# A nanobody against a helical face of a DUF2623 protein

A phenylalanine stood out at this site, its ring offered from a helix among other hydrophobic side chains, with glutamates and an arginine nearby. The target was a DUF2623 family protein from Burkholderiaceae, possibly a single domain of it, and the binder was a 122-residue nanobody.

Target sequence: MTQRTNMATTLFEVGFQAGLDADEAPDAFDMSRYKQHYVLGFVVGRSIVESGQRASRMAGAAMAGELGARYSLPLDLLLVELEFSLEQKEKVRSSYEKITEGAKNG

Starting nanobody: QVQLQESGGGLVQAGGSLRLSCAASGNLLFVIGMGWYRQAPGKERELVAGITNDGSTKYADSVKGRFTISRDNAKNTVYLQMNSLKPEDTAVYYCAVFYRSDLTSPSRAIYWGQGTQVTVSS

Computed backbone of the complex, before any changes:
């Protein structure tokens, strides 16, 4: 734990705190000015908020996939940072692909 | 969303003591522990002490034997008793909460407050 806390000021950690604190998710244009690890942290923070609000880990996973796709995060990066159950990974993937398929068809 | 209320910082002479408090409120559903981090000027933020919901504790080597973390579960409040303070303990001390690791790696799911200044003069 001590070694891991030395990374608390990383872009991921800053984004994570912002994701927990935000009232709503910014649009993709506003998020595009941030570096990838900040955006990843933000998405993880939002997924935790959603999980708490819905009392559902699957709701958090769905949000992570949706936002990750909207913010153009690589799916493999999301799955590494959210990898604890196969079911959650599949929800992240399906929610991500729903957004990317919608954009392709639209 | 979690709200953290920190208190107890200040100026103290070397060898003295301080007690920090942090009350957590709001959405604690996925919180698995609380703790204290500190950041001195020009240095990276580091864990000082942590306590899990089941009462397990962890301390930075530099504070073992001098600092004690404790928890009042009824109030969702953690305390850091800091004894035998040294000038190198001077830092901003941040209350923090630890979230479940099943949504991220354990080392990265940490939320901390605004911080409270602790200054130890010689």
């Amino acid at each position: 734990m001590t070694q891991r806390t030395n990374m608390a000021t990383t872009l991921f950690e800053v984004g994570f705190q912002a994701g927990l604190d935000a009232d709503e998710a910014p649009d993709a244009f506003d998020m595009s000015r941030y570096k990838q690890h900040y955006v990843l942290g933000f998405v993880v923070g939002r997924s935790i908020v959603e999980s708490g609000q819905r009392a559902s880990r699957m709701a958090g996973a769905a949000m992570a996939g949706e936002l990750g796709a909207r913010y153009s995060l690589p799916l493999d990066l999301l799955l590494v940072e959210l990898e604890f159950s196969l079911e959650q990974k599949e929800k992240v993937r399906s929610s991500y692909e729903k957004i990317t398929e919608g954009a392709k068809n639209g | 969303q979690v709200q953290l209320q920190e208190s107890g910082g200040g100026l103290v002479q070397a060898g003295g003591s301080l007690r920090l408090s942090c009350a957590a409120s709001g959405n604690l559903l996925f919180v698995i522990g609380m703790g204290w981090y500190r950041q001195a000027p020009g240095k990276e933020r580091e864990l000082v002490a942590g306590i899990t919901n089941d009462g397990s504790t962890k301390y930075a080597d530099s504070v073992k034997g001098r600092f004690t973390i404790s928890r009042d579960n009824a109030k969702n409040t953690v305390y850091l008793q800091m004894n035998s303070l040294k000038p190198e303990d001077t830092a901003v001390y941040y209350c923090a909460v630890f979230y479940r690791s099943d949504l991220t790696s354990p080392s990265r799911a940490i939320y901390w407050g605004q911080g409270t200044q602790v200054t130890v003069s010689s």

All structures here were modeled, so every effect on binding is a prediction rather than a measurement. Numbering runs sequentially along each chain, without an antibody scheme.

That phenylalanine was target F16. At the start, binder Y99 in CDR3 rested against it, while binder F30 in CDR1 lay on target S51 and R57.

## CDR3 across the helical face

Carrying I110A, the binder was probably weaker than the starting design, which remained the incumbent. I110 in CDR3 had only grazed target E13, F16 and Q17, yet the alanine variant had no reliable pose. Such light contacts did not explain the loss.

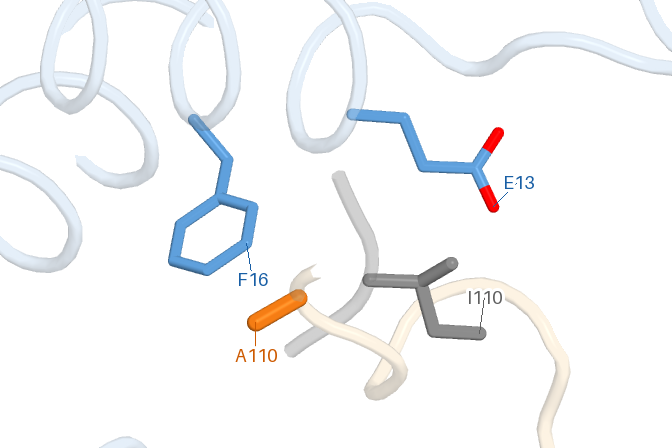
I110A near target E13 and F16, with the old side chain in gray, the new one in orange and target residues in blue. Each close-up shows one of several predicted models, with close polar atoms joined by dashes; a bond that most other predictions lack is treated as absent in the text.

R100G in the binder: likely a poorer binder than the incumbent. R100 in CDR3 had sat close to the like charge of target R57, but removing it left no dependable pose. Glycine may have loosened the loop enough to outweigh any relief from repulsion.

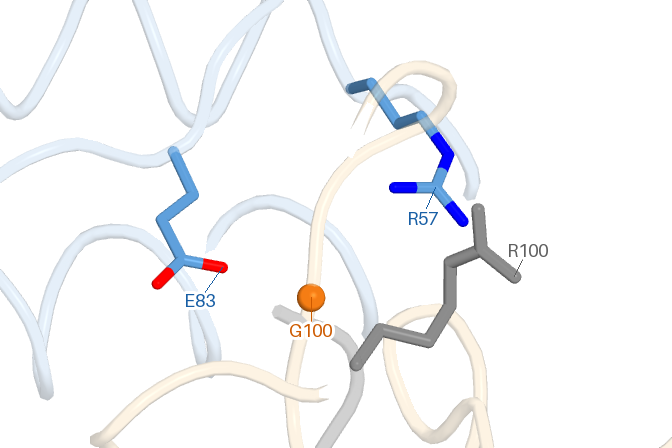
R100G with target R57 and E83.

With R108E, the binder may well have bound the target less avidly. R108 in CDR3 had leaned on target F12 and formed a salt bridge with target E81. The variant could not be placed with confidence, plausibly because the reversal set one carboxylate against another.

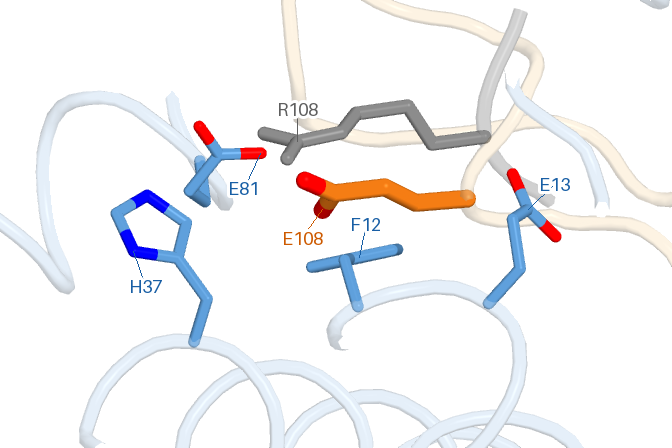
R108E laid onto the earlier pose, with target F12, E13, H37 and E81.

The predicted interaction between the target and the S101F variant suffered. S101 in CDR3 had made no persistent target contact, and the phenylalanine variant found no settled pose. A large ring in place of a small polar group may have crowded the loop.

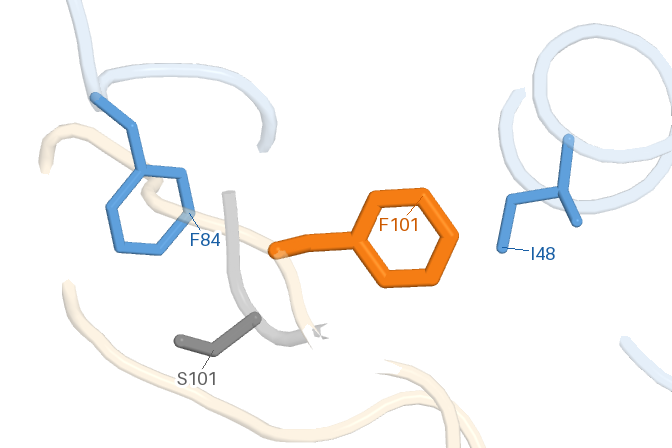
S101F laid onto the earlier pose, with target I48 and F84.

Once D102G was introduced, the nanobody became a weaker binder in the prediction. D102 in CDR3 had formed a salt bridge with target R57, and without it the pose was uncertain. Either the missing charge or a more flexible backbone could have been responsible.

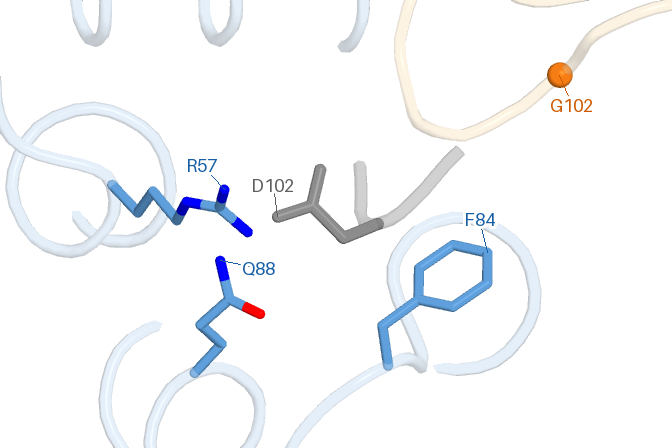
D102G laid onto the earlier pose, with target R57, F84 and Q88.

My guess from the models was that F98I weakened binding. F98 in CDR3 had no lasting contact with the target, and the isoleucine variant lacked a trustworthy pose. The ring may have supported the loop from within, but the interface offered no explanation.

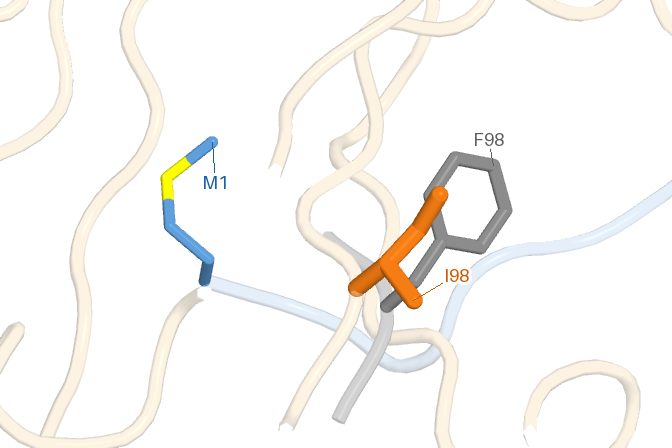
F98I with target M1.

Carrying R100W, the binder was probably weaker than the incumbent. Tryptophan, like glycine, removed the positive charge near target R57 and gave no reliable pose. Since both a tiny and a bulky replacement fared worse, I inferred that removing this repulsion was not enough by itself.

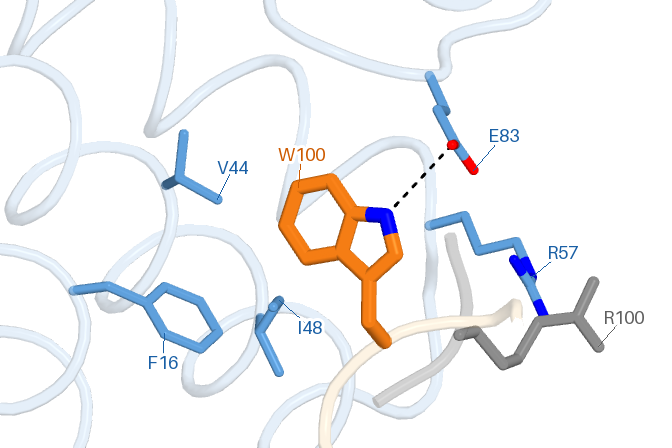
R100W with target F16, V44, I48, R57 and E83.

Y99Q in the binder: likely a poorer binder than the incumbent, which was still the starting design. The tyrosine had nestled against target F16, L20 and I48, whereas the glutamine variant could not be placed securely. A flexible polar amide was presumably a poor substitute for a ring on this hydrophobic patch.

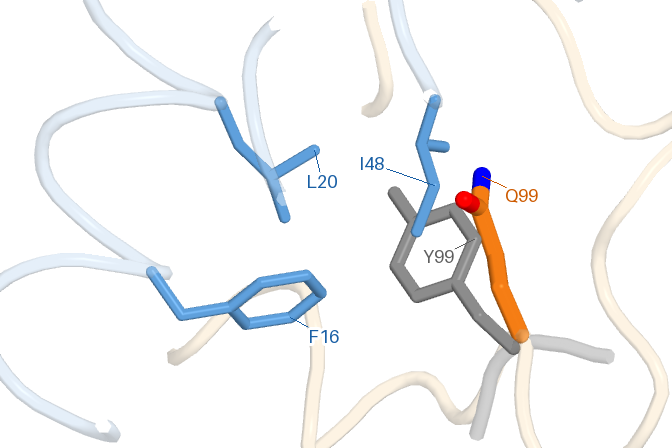
Y99Q laid onto the earlier pose, with target F16, L20 and I48.

## CDR1 and the target's phenylalanine pair

With I32K+A109L, the binder was predicted to bind far more avidly, and this design became the incumbent. Position 32 in CDR1 made no steady contact before or after. In CDR3, A109 had only brushed target F16, while L109 packed against both F12 and F16.

The pose shifted as well. Binder Y37 met target M7, and binder R45 gained a hydrogen bond to the M7 backbone and a salt bridge with target E13. Better coverage of the target's phenylalanines was a plausible reason for the gain, but the mutations came together and neither could be credited alone.

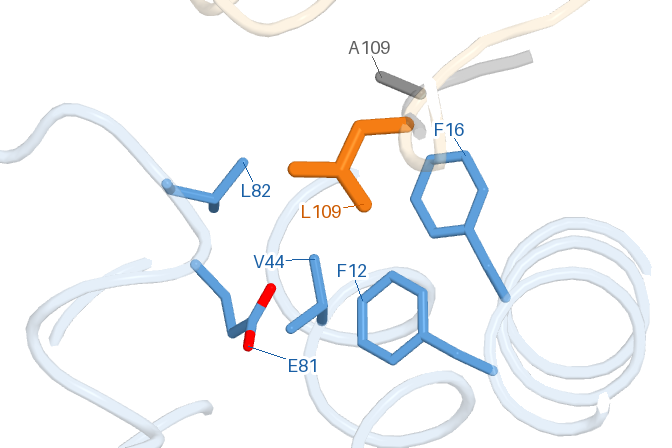
A109L with target F12, F16, V44, E81 and L82.

The modeled interaction between the target and the G33A variant benefited, and the mutation was carried forward. Neither residue at this CDR1 position held a target contact. Binder K32 now rested on target E83, while the recent contacts of binder Y37 and R45 disappeared. Alanine may have steadied the backbone, though the contacts alone did not account for the gain.

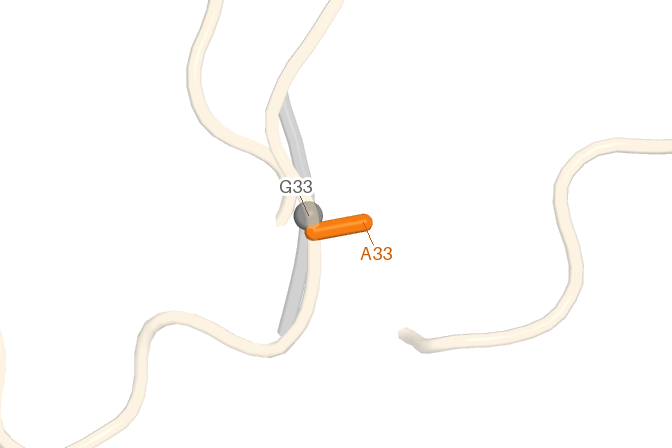
G33A, with no target residue close enough to be drawn.

Once L29A was introduced, the nanobody became a far weaker binder by prediction, so the leucine stayed. L29 in CDR1 had packed against target S51, A55, S56 and R57, with a backbone hydrogen bond to R57. Alanine kept none of this.

The pose moved, and binder N27 lost its hold on target I48, S51 and G52. Binder F30 and Y99 reached target L20 and F12, respectively, but binder K32 came near the like charge of target R57. The leucine appeared to anchor CDR1 at this edge of the site.

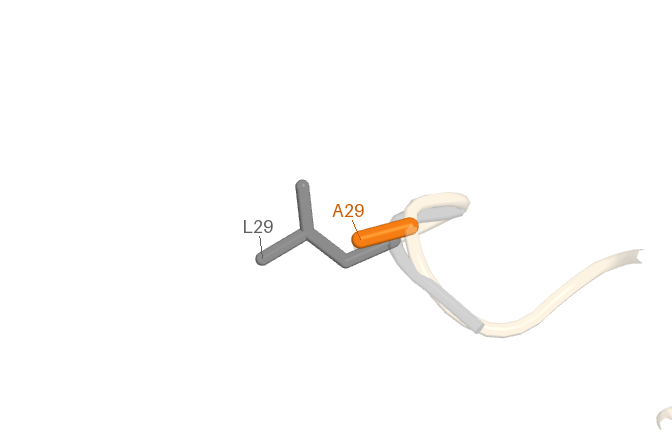
L29A, with the old binder laid onto the new pose and no target residue close enough to be drawn.

## CDR3 beside target F12, F16 and E81

My reading of the prediction was that R108Y greatly weakened binding. In the incumbent, R108 lay against target F12 and E13 and paired with target E81. The tyrosine variant had no convincing pose. Its ring could in principle have packed against a phenylalanine, but could not have supplied the salt bridge.

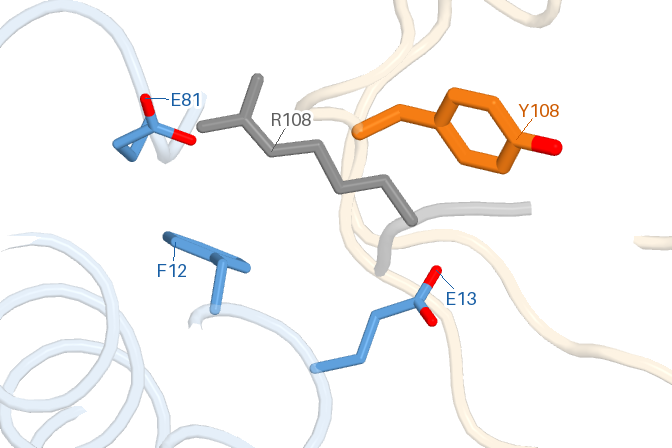
R108Y with target F12, E13 and E81.

Carrying R108N, the binder was probably far weaker than the incumbent, and again no dependable pose emerged. Asparagine is short and neutral, ill suited to lying along target F12 while reaching E81. The glutamate, tyrosine and asparagine results together suggested that this position needed both length and positive charge.

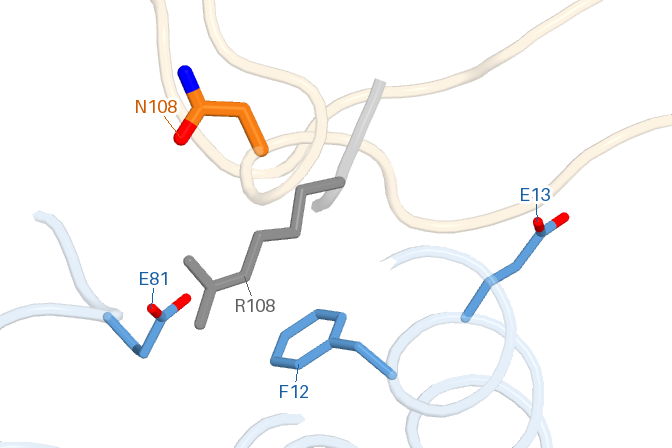
R108N with target F12, E13 and E81.

P106T in the binder: likely a better binder than the incumbent, which it replaced. Neither proline nor threonine at this CDR3 position touched the target consistently. Elsewhere, binder R100 gained a salt bridge with target E83, although binder D102 also drew near that acid. Releasing proline's backbone constraint may have let the loop adjust, with the new attraction outweighing the new repulsion.

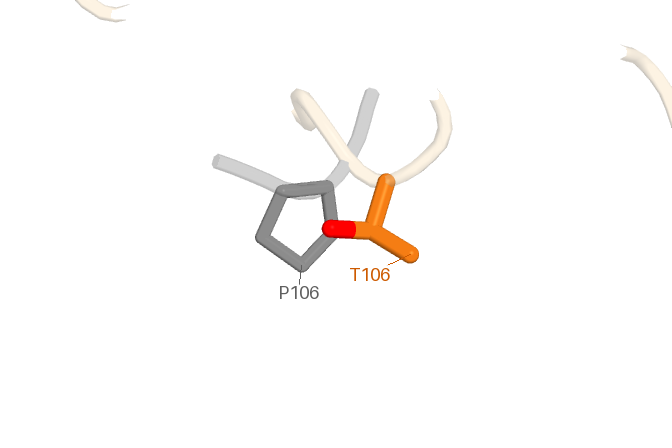
P106T, with no target residue close enough to be drawn.

The computed interaction between the target and the Y99V+Y111D variant suffered badly, and the incumbent stood. These CDR3 tyrosines had served different areas, Y99 on target F16 and I48 and Y111 on target R4. The variant had no reliable pose, even though aspartate might have complemented the arginine. Lost aromatic packing was a reasonable explanation, but the cost could not be divided between the mutations.

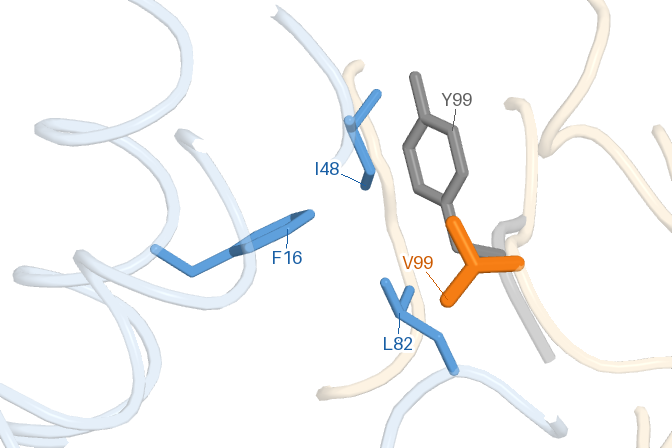
Y99V laid onto the earlier pose, with target F16, I48 and L82.

The predicted interaction benefited in the L109T variant, which became the incumbent. Threonine kept the leucine's partners, target F12, F16 and E81. Binder R100 added packing on target E81, and framework W112 reached target N6 and A8. A compact side chain bearing both a methyl and a hydroxyl may have suited this boundary between rings and an acid, letting its neighbors settle closer.

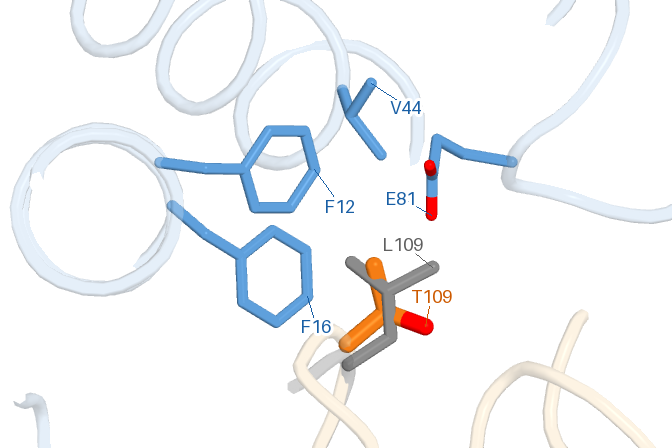
L109T with target F12, F16, V44 and E81.

## The target's I48 helix and acidic loop

Once N27M+Y99F was introduced, the nanobody was expected to be a much weaker binder, and neither mutation was kept. N27 in CDR1 had hydrogen bonded to target S51 and the I48 backbone while touching G52. Methionine offered only packing, on target I48, V49 and G52. F99 retained the tyrosine's contacts with target F16 and I48.

Binder F30 and K32 also lost their contacts with target L82, and binder Y94 no longer packed against target T5. The missing amide hydrogen bonds were the more visible change, but a role for the tyrosine hydroxyl could not be excluded.

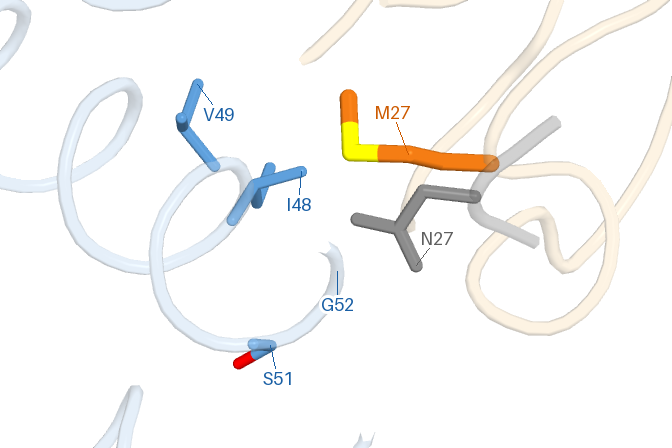
N27M with target I48, V49, S51 and G52.

My guess from the models was that R100I+R108V weakened binding severely. R100 had hydrogen bonded to the backbone of target V80 and E81 and paired with E83, while R108 had paired with target E81 and lain on F12 and E13. The variant took a different pose, in which I100 just grazed target K35 and V108 met target R33 through packing and a hydrogen bond between backbones. Removing both positive charges probably released CDR3 from the acidic loop, though their separate shares were unknown.

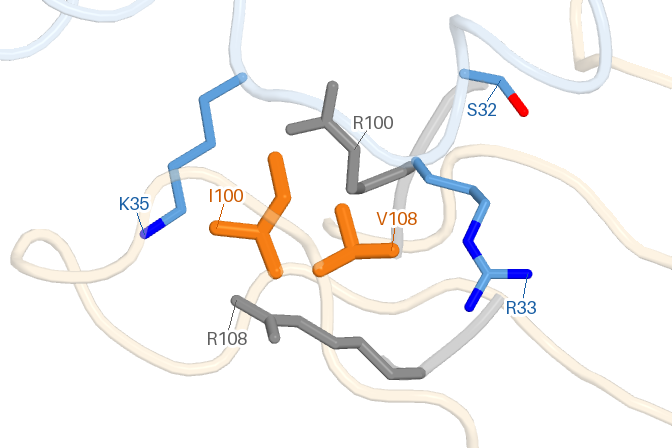
R100I+R108V, with the old binder laid onto the new pose beside target S32, R33 and K35.

Carrying T109N, the binder was probably far weaker than the incumbent, so threonine stayed. Asparagine still touched target F12 and formed hydrogen bonds to the side chain and backbone of E81, but it lost F16. Binder K32 gained packing on target E83, while binder R100 lost its salt bridge there and its hydrogen bond to the target E81 backbone. The amide may have competed with R100 while leaving target F16 less covered than leucine or threonine had.

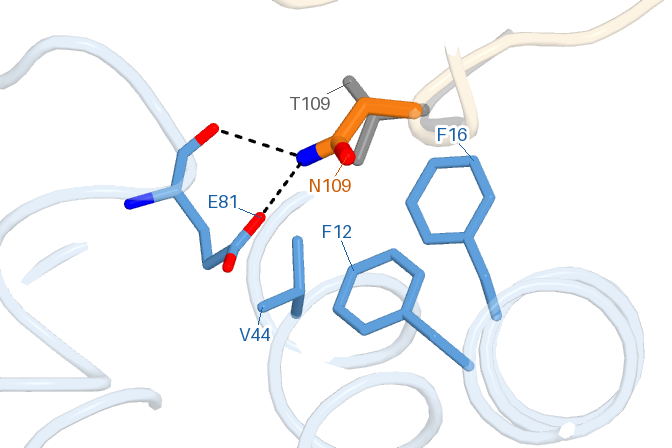
T109N with target F12, F16, V44 and E81.

## The whole interface

The best design carried I32K+G33A+P106T+A109T, with position 109 reached by way of leucine. It was predicted to bind far better than the start, and its interface was modeled with confidence.

Final nanobody: QVQLQESGGGLVQAGGSLRLSCAASGNLLFVKAMGWYRQAPGKERELVAGITNDGSTKYADSVKGRFTISRDNAKNTVYLQMNSLKPEDTAVYYCAVFYRSDLTSTSRTIYWGQGTQVTVSS

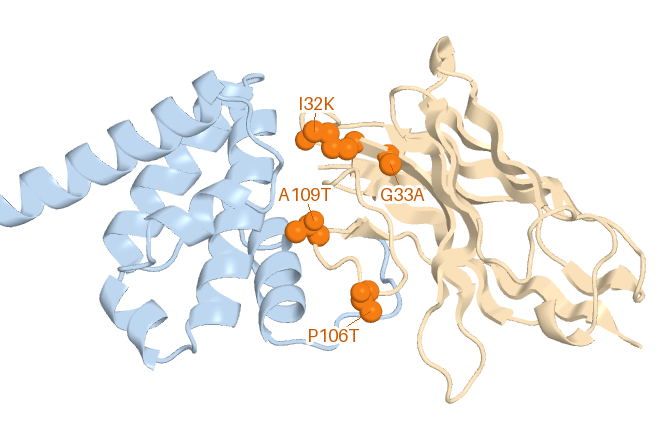
The final complex, with the target in pale blue, the binder in pale orange and side chains that differ from the start as orange spheres.

The predictions favored a binder that covered the target's hydrophobic center and met its acidic loop with positive charge. In CDR3, that meant an aromatic Y99 on target F16 and I48, a compact T109 on target F12, F16 and E81, and arginines at 100 and 108 paired with target E83 and E81, respectively. In CDR1, they favored a substantial hydrophobic side chain at 29, accompanied by F30 and a hydrogen-bonding N27 around target S51. Framework R45, Y94 and W112 extended the final interface over the target's N-terminal segment, and binder A33 and T106 helped without steady contacts of their own.

The predictions argued against shrinking binder L29 or I110, replacing either CDR3 arginine, or putting a polar amide at 99 or 109, where packing on target F16 appeared to matter more than added hydrogen bonds. In the starting pose, they also disfavored glycine at binder 100 or 102, a bulky ring at 101 and isoleucine in place of F98.